The target is a bacterial DUF4440 domain-containing protein.

Target sequence: MDTSNEAQVRELIASWTHAVRSKDRDALLACHTDDVVLFDVIPPLQIQGLEAYRQQWELFFAVDPGGPGSFELTDLHVSTGDTIAFAHALLKVAGSTARLTLGCRKLDGKWLIAHEHHSFSSK

Starting binder sequence: MSEEEEYRRFVEENLLDPVREFLRENLGPEEAEEVYEKVKREILEDRVVFVKFFKAVHIEDEEERVRKLSKHVAEVRAR

Modelled complex:
Amino acid sequence: MDTSNEAQVRELIASWTHAVRSKDRDALLACHTDDVVLFDVIPPLQIQGLEAYRQQWELFFAVDPGGPGSFELTDLHVSTGDTIAFAHALLKVAGSTARLTLGCRKLDGKWLIAHEHHSFSSK
Amino acid sequence: MSEEEEYRRFVEENLLDPVREFLRENLGPEEAEEVYEKVKREILEDRVVFVKFFKAVHIEDEEERVRKLSKHVAEVRAR
Repeated sequence: MDTSNEAQVRELIASWTHAVRSKDRDALLACHTDDVVLFDVIPPLQIQGLEAYRQQWELFFAVDPGGPGSFELTDLHVSTGDTIAFAHALLKVAGSTARLTLGCRKLDGKWLIAHEHHSFSSK
Repeated sequence: MSEEEEYRRFVEENLLDPVREFLRENLGPEEAEEVYEKVKREILEDRVVFVKFFKAVHIEDEEERVRKLSKHVAEVRAR
């Protein structure tokens, strides 16, 4: 495992969660590839591309208060190769705990999120 | 089962049914059904309402969940 790559992916994820807590749309989008795919906990079945990603997150921002503690990861594990990585964590948001999986790619020397999967366990 | 049918069942089981049960527990069965029909309509027609209720039903702490659901129901009833 390349510890430099793992550190970069962990920093990417930290930047992403900070952008969510800050409701910083530019920083949020900057963490992602242009062709990002999101599987959210709410419909639709999947969200493809940065514009659709932005619109889905505007819905989240409309209902979530934001700020410290509003979007926190625990138990974060990162597995990385040279150009592809994945990570998984528990996501504490809005008084609930979801499961998070991220797929990341290194493009032109920069790590970006290419896939996000948010889920709750079934009842 | 089609993707659309799978999503309808998901929404029913994970959102609408919990909301309905909350209403029955907090308003009694007859009033709960009247309020549920309005709340269901708003959930299905307004994505912001949908997200508010979806997040609220997944709140782990019972007291906070009841408080948030009560608030969202009151907001819908006022519309």

All structures and changes in binding described here come from computation, and none has been measured.

## Trial 1: H58Q

The binder's H58, in helix 3, rests against the target's F120. The model suggests that H58Q leaves affinity lower than that of the starting design, which remains the current lead. The variant cannot be placed reliably on the target, so its contacts are unknown. Losing a ring beside F120 may matter while the rest of the interface is unimproved.

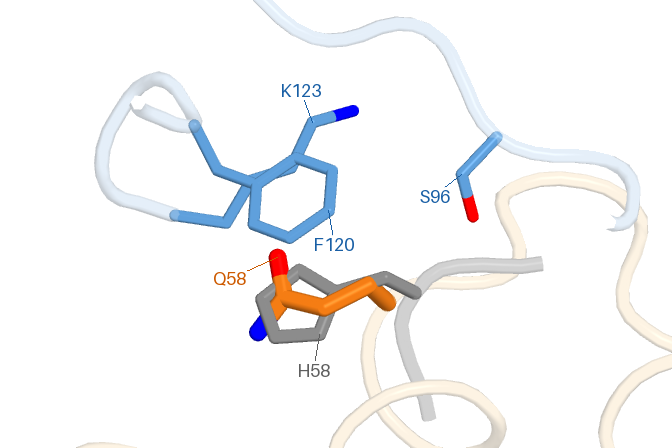
H58Q near the target's S96, F120 and K123, with the old side chain in gray, the new one in orange and target residues in blue. These views use one predicted model apiece and draw its polar contacts as dashes; only those that persist from model to model count as bonds in the text.

## Trial 2: H58L

H58L replaces the same histidine, beside the target's F120, with leucine. The variant is predicted to perform worse than the current lead and is dropped. Again there is no dependable bound structure, but a hydrophobic side chain alone does not seem to replace histidine in this design.

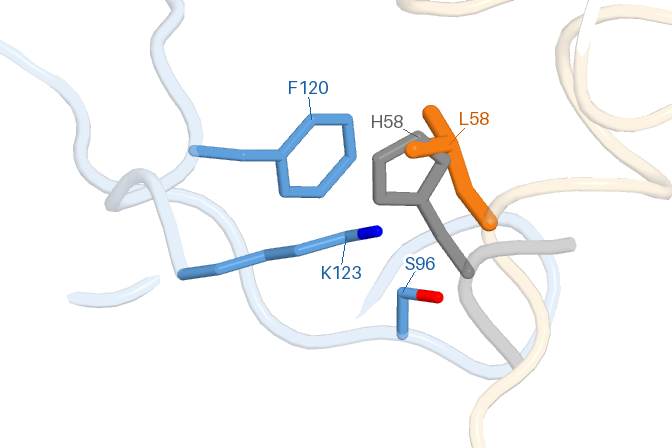
H58L with the target's S96, F120 and K123.

## Trial 3: E30K and F50L

The binder's E30, in helix 2, has no lasting contact with the target, while its F50, in helix 3, lies against the target's I42. On this prediction, E30K with F50L would make binding stronger, and both enter the current lead.

K30 makes no lasting contact either, and L50 still meets I42. Leucine may fit this hydrophobic loop residue more comfortably, but the charge reversal could act indirectly, so neither change can take the credit alone.

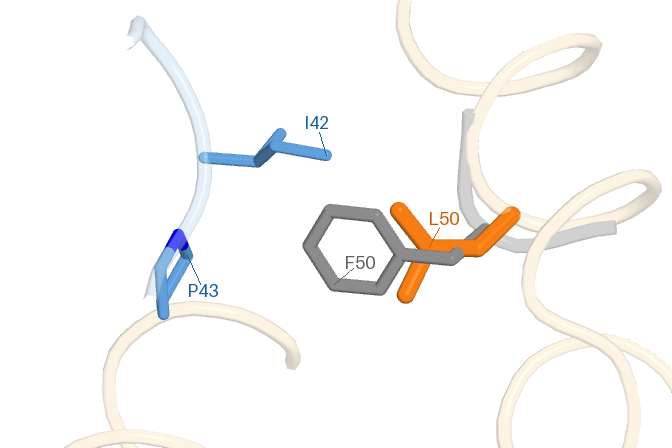
F50L beside the target's I42 and P43.

## Trial 4: F10K and I59F

The binder's F10, in helix 1, covers the target's V41, I42 and P43. Its loop residue I59 grazes the target's A94 and G95. Computationally, the binder carrying F10K and I59F binds far less favorably than the current lead, and both changes are discarded.

No trustworthy pose emerges. Putting a charge against a nonpolar loop is a plausible cause, since burying lysine strips away its water, though I59F may contribute.

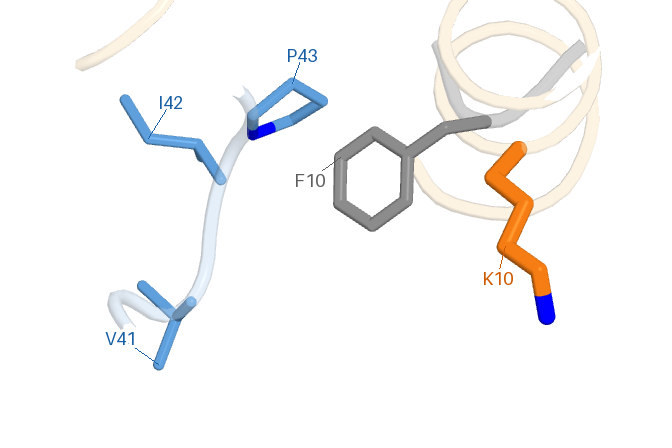
F10K, laid onto the earlier design's pose, with the target's V41, I42 and P43.

## Trial 5: F10V and K55P

F10V shrinks the binder side chain covering the target's V41, I42 and P43. K55P replaces a helix 3 lysine that touches the target's V63 and forms a salt bridge with its D64. The variant's affinity is estimated to be lower than that of the current lead, which stands.

The binding mode is uncertain, and either change could be responsible. Valine covers less surface than phenylalanine, and proline lacks the backbone NH that a helix needs for hydrogen bonding.

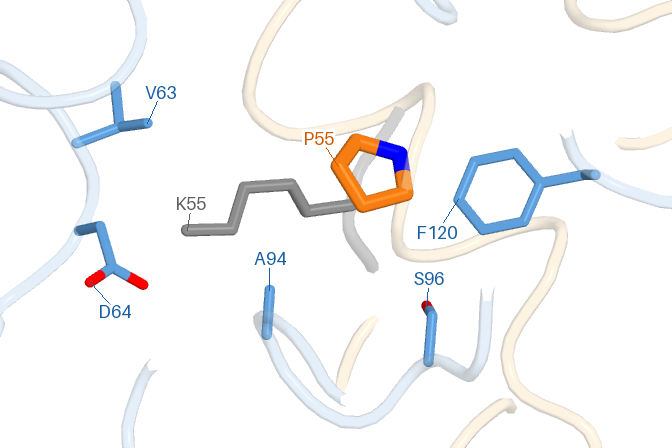
K55P with the target's V63, D64, A94, S96 and F120.

## Trial 6: L50W and K52R

In binder helix 3, L50 meets the target's I42 and K52 leans on the target's V63. The predicted effect of L50W with K52R on binding, judged against the current lead, is a reduction, so neither is kept.

The model finds no convincing arrangement for the complex. Tryptophan may be too bulky beside I42, but the arginine's part cannot be separated out.

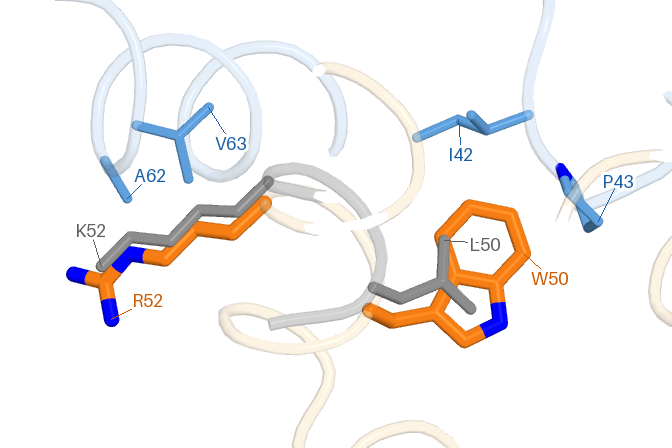
L50W and K52R with the target's I42, P43, A62 and V63.

## Trial 7: K55F

K55F removes the binder lysine that touches the target's V63 and pairs with its D64. The model suggests that this leaves affinity higher than before, and the variant becomes the current lead.

F55 nestles against the target's F60, A94 and F120, and the binder's H58 gains a backbone hydrogen bond to the target's S96. These surroundings are largely nonpolar, so exchanging a charged side chain for a hydrophobic one probably outweighs the lost salt bridge.

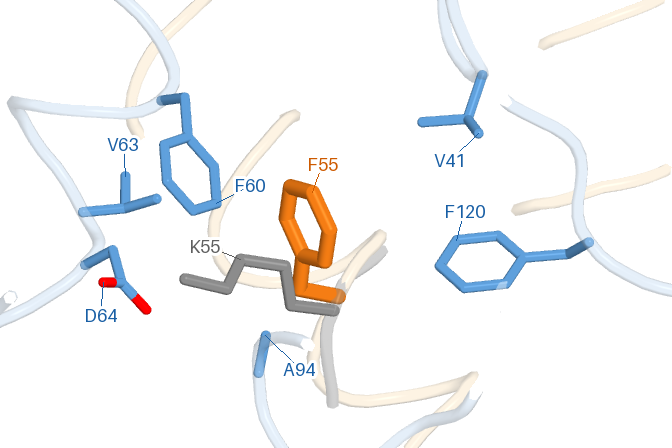
K55F among the target's V41, F60, V63, D64, A94 and F120.

## Trial 8: F55M and I59Y

The binder's F55 contacts the target's F60, A94 and F120, and its I59 only brushes the target's A94 and G95. In the model, the variant with F55M and I59Y performs on par with the current lead and is not adopted.

M55 touches the target's V93 instead, while Y59 lies more fully against A94 and G95. Methionine may be an adequate hydrophobic substitute, or a gain at one position may offset a loss at the other.

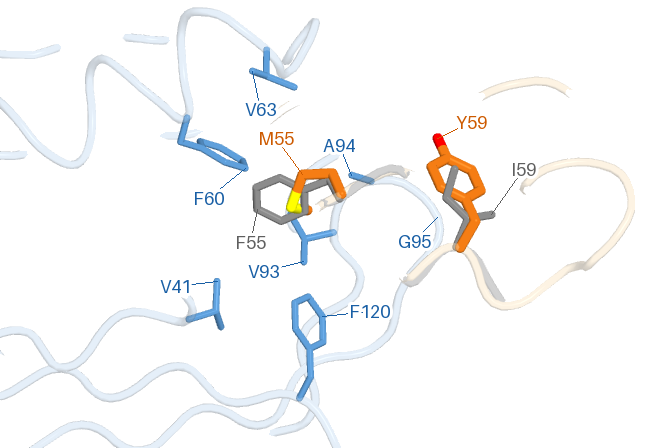
F55M and I59Y with the target's V41, F60, V63, V93, A94, G95 and F120.

## Trial 9: H58Q

H58Q returns, now in a binder whose H58 both touches the target's F120 and makes a backbone hydrogen bond to its S96. On this prediction, the change would make binding no different, and histidine stays.

Q58 preserves both interactions. The same change was unfavorable in trial 1, so the changes adopted since, perhaps especially the nearby F55, appear to make the histidine ring dispensable. A substitution's effect depends on the design that receives it.

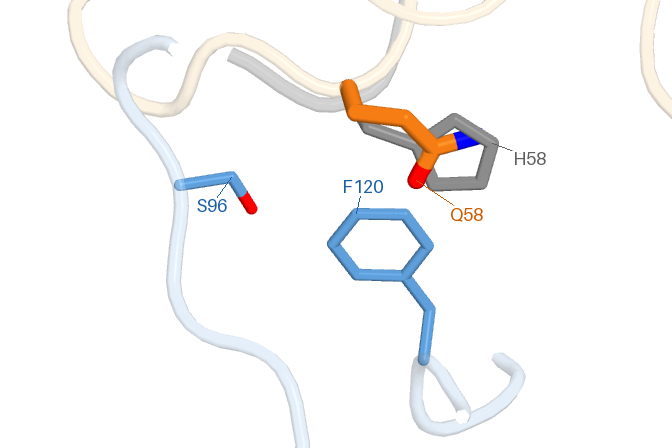
H58Q beside the target's S96 and F120.

## Trial 10: E21D

The binder's E21, in helix 1, has no persistent partner on the target. Computationally, the binder carrying E21D binds comparably to the current lead, which is retained. D21 also stays clear of the target, and shortening a side chain there while keeping its charge would be expected to matter little.

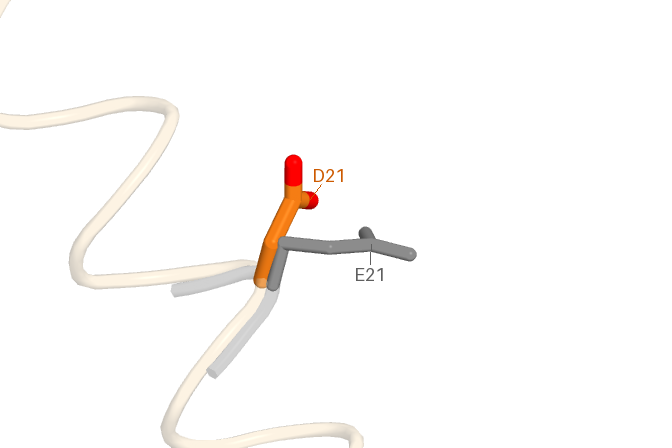
E21D, with no target residue close enough to be drawn.

## Trial 11: P18D

The binder's P18 sits within helix 1 and makes no steady contact with the target. The P18D variant's affinity is estimated to be much higher than that of the current lead, and it takes over that role.

D18 forms a salt bridge with the target's K123. It is tempting to credit that new pair, but the change also removes a proline from a helix. Restoring regular backbone hydrogen bonding could steady the binder whichever side chain replaces it.

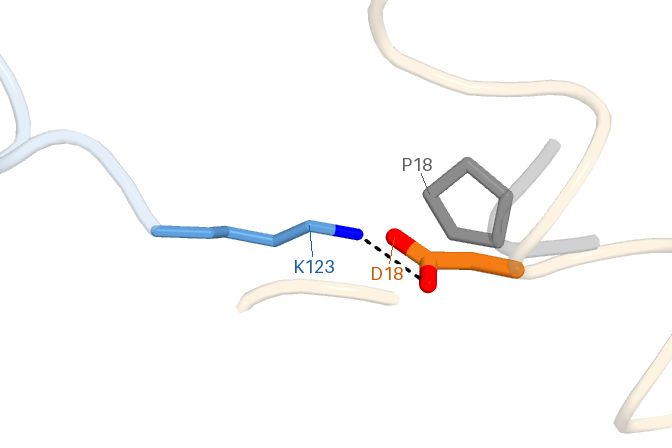
P18D with the target's K123.

## Trial 12: R47F

The binder's R47, in helix 3, hydrogen bonds to the backbone of the target's P43 and lies along the target's L59. The predicted effect of R47F, judged against the current lead, is a large reduction in binding, and arginine stays.

F47 contacts the target's I42, P43 and L59 but cannot make the hydrogen bond, and the binder's V48 loses its contact with the target's A62. Arginine probably suits this site because it combines a nonpolar stem with a tip that donates hydrogen bonds. Extra hydrophobic contact does not appear to compensate.

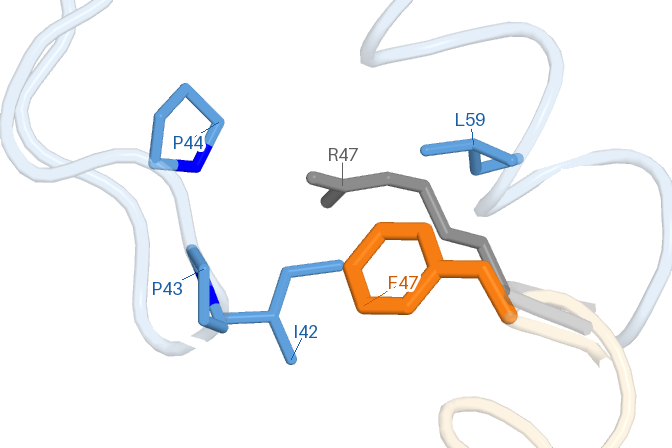
R47F with the target's I42, P43, P44 and L59.

## Trial 13: D18S and I59T

The binder's D18 pairs with the target's K123, and its I59 skims the target's A94 and G95. The model suggests that D18S with I59T leaves affinity about where it was, so the current lead is unchanged.

S18 has no stable contact, and T59 lightly touches the target's A94, G95 and S96. The binder's K68 gains a hydrogen bond to the A94 backbone. Either the salt bridge is worth little or this new bond makes up for it.

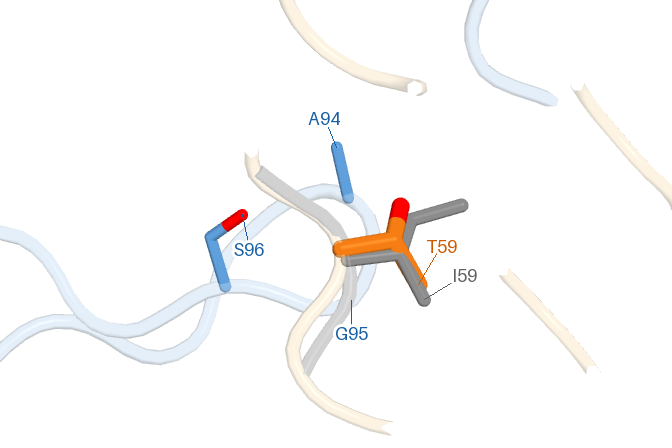
I59T near the target's A94, G95 and S96.

## Trial 14: D18S

D18S alone replaces the binder aspartate paired with the target's K123. The variant is predicted to perform on par with the current lead, and D18 is kept.

The salt bridge disappears with no new contact in its place. The large gain in trial 11 therefore probably came mostly from removing proline.

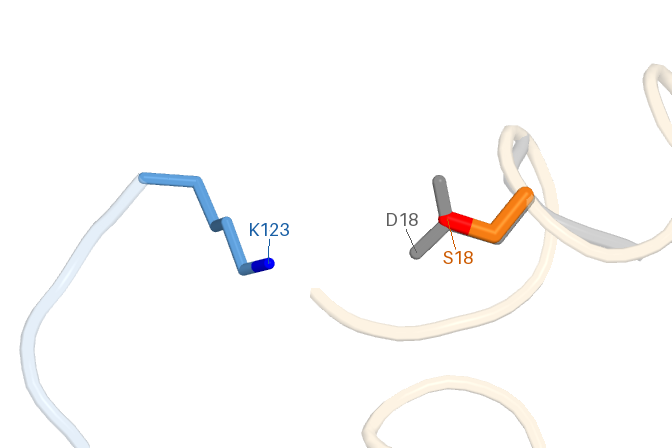
D18S with the target's K123.

## Trial 15: L50A and E60D

The binder's L50 now only grazes the target's P43. The binder's loop residue E60 touches the target's S96, forms a backbone-to-backbone hydrogen bond with G95, and hydrogen bonds to both the backbone and side chain of T97. On this prediction, L50A with E60D would make binding weaker, and the pair is set aside.

D60 keeps those interactions and adds a salt bridge to the target's K92, while A50 loses touch with the target. The binder's E6 gains contact with P43, but its R47 lets go of the target's P43 and L59, and its H58 loses the bond to S96. Either change may shift how helix 3 sits, at a cost the new contacts do not repay.

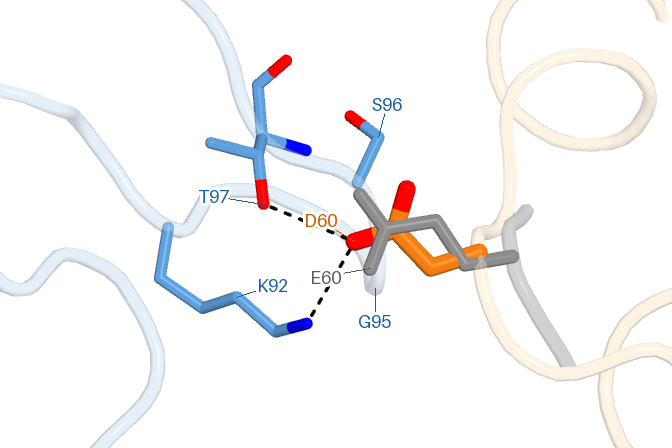
E60D with the target's K92, G95, S96 and T97.

## Trial 16: F55V

F55V shortens the binder side chain lodged against the target's F60, A94 and F120. Computationally, the variant binds comparably to the current lead, which keeps F55.

V55 makes only slight contact with A94. The binder's V48 also parts from the target's A62, and its H58 loses the bond to S96. The contacts do not explain why so little changes, but the result suggests that replacing lysine with something nonpolar matters more than having a ring.

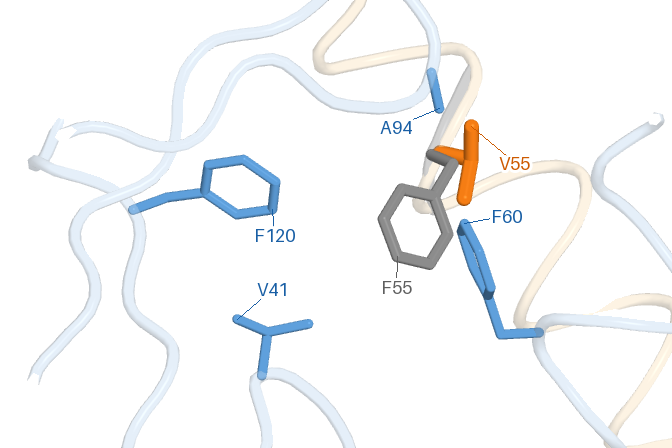
F55V with the target's V41, F60, A94 and F120.

## Trial 17: D18L and V48L

The binder's D18 forms its salt bridge with the target's K123, and its V48, in helix 3, rests on the target's A62. With D18L and V48L, affinity is estimated to be close to that of the current lead, and neither change is carried forward.

L18 lies against K123, while L48 lightly brushes the target's L59, A62 and V63. The binder's L50 and F55 pick up contacts with the target's I42 and V41, respectively. Position 18 again seems not to need a charge.

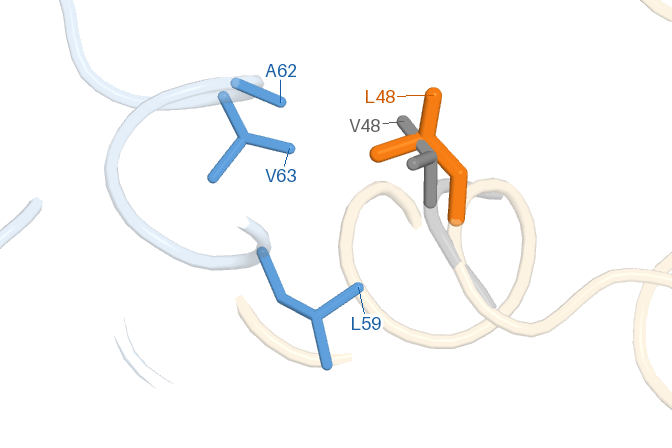
V48L near the target's L59, A62 and V63.

## What the target wants from a binder

The best design is the one from trial 11. It carries P18D, E30K, F50L and K55F, and is predicted to bind far better than the starting design, with a confidently modelled interface.

Final binder sequence: MSEEEEYRRFVEENLLDDVREFLRENLGPKEAEEVYEKVKREILEDRVVLVKFFFAVHIEDEEERVRKLSKHVAEVRAR

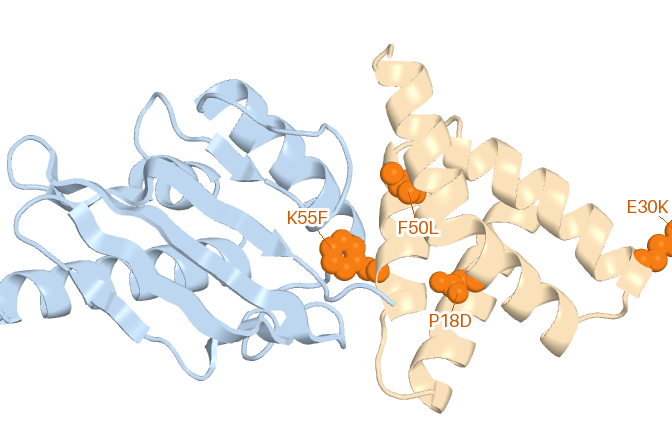
The whole final complex, with the target in pale blue, the binder in pale orange and side chains that differ from the start as orange spheres.

The predictions favor a largely hydrophobic face on binder helix 3, supported by helix 1. The binder's F10 covers the target's I42 and P43, and its F54 meets V41, I42 and F120. Its V48, V51 and K52 line the target helix bearing L59, A62 and V63. Position 55, facing the target's F60, A94 and F120, does best when nonpolar, with phenylalanine and valine performing alike. F54 and V51 were never varied, so their importance is inferred from contacts alone.

Hydrogen bonds complete the interface. The clearest preference is for arginine over phenylalanine at binder position 47, where it reaches the backbone of the target's P43. The binder's E60 holds the target's G95 to T97 segment, and position 58, beside S96 and F120, accepts histidine or, in the improved design, glutamine. Position 18 tolerates aspartate, serine or leucine.

The predictions argue against proline at binder position 18 and lysine at 55. With less certainty, because these changes came in pairs, they also disfavor a small or charged residue at 10, proline at 55, and a very large or very small residue at 50. Salt bridges to the target's D64, K92 or K123 appear to be a poor reason to give up nonpolar contact, a regular helix or hydrogen bonds to the target's backbone.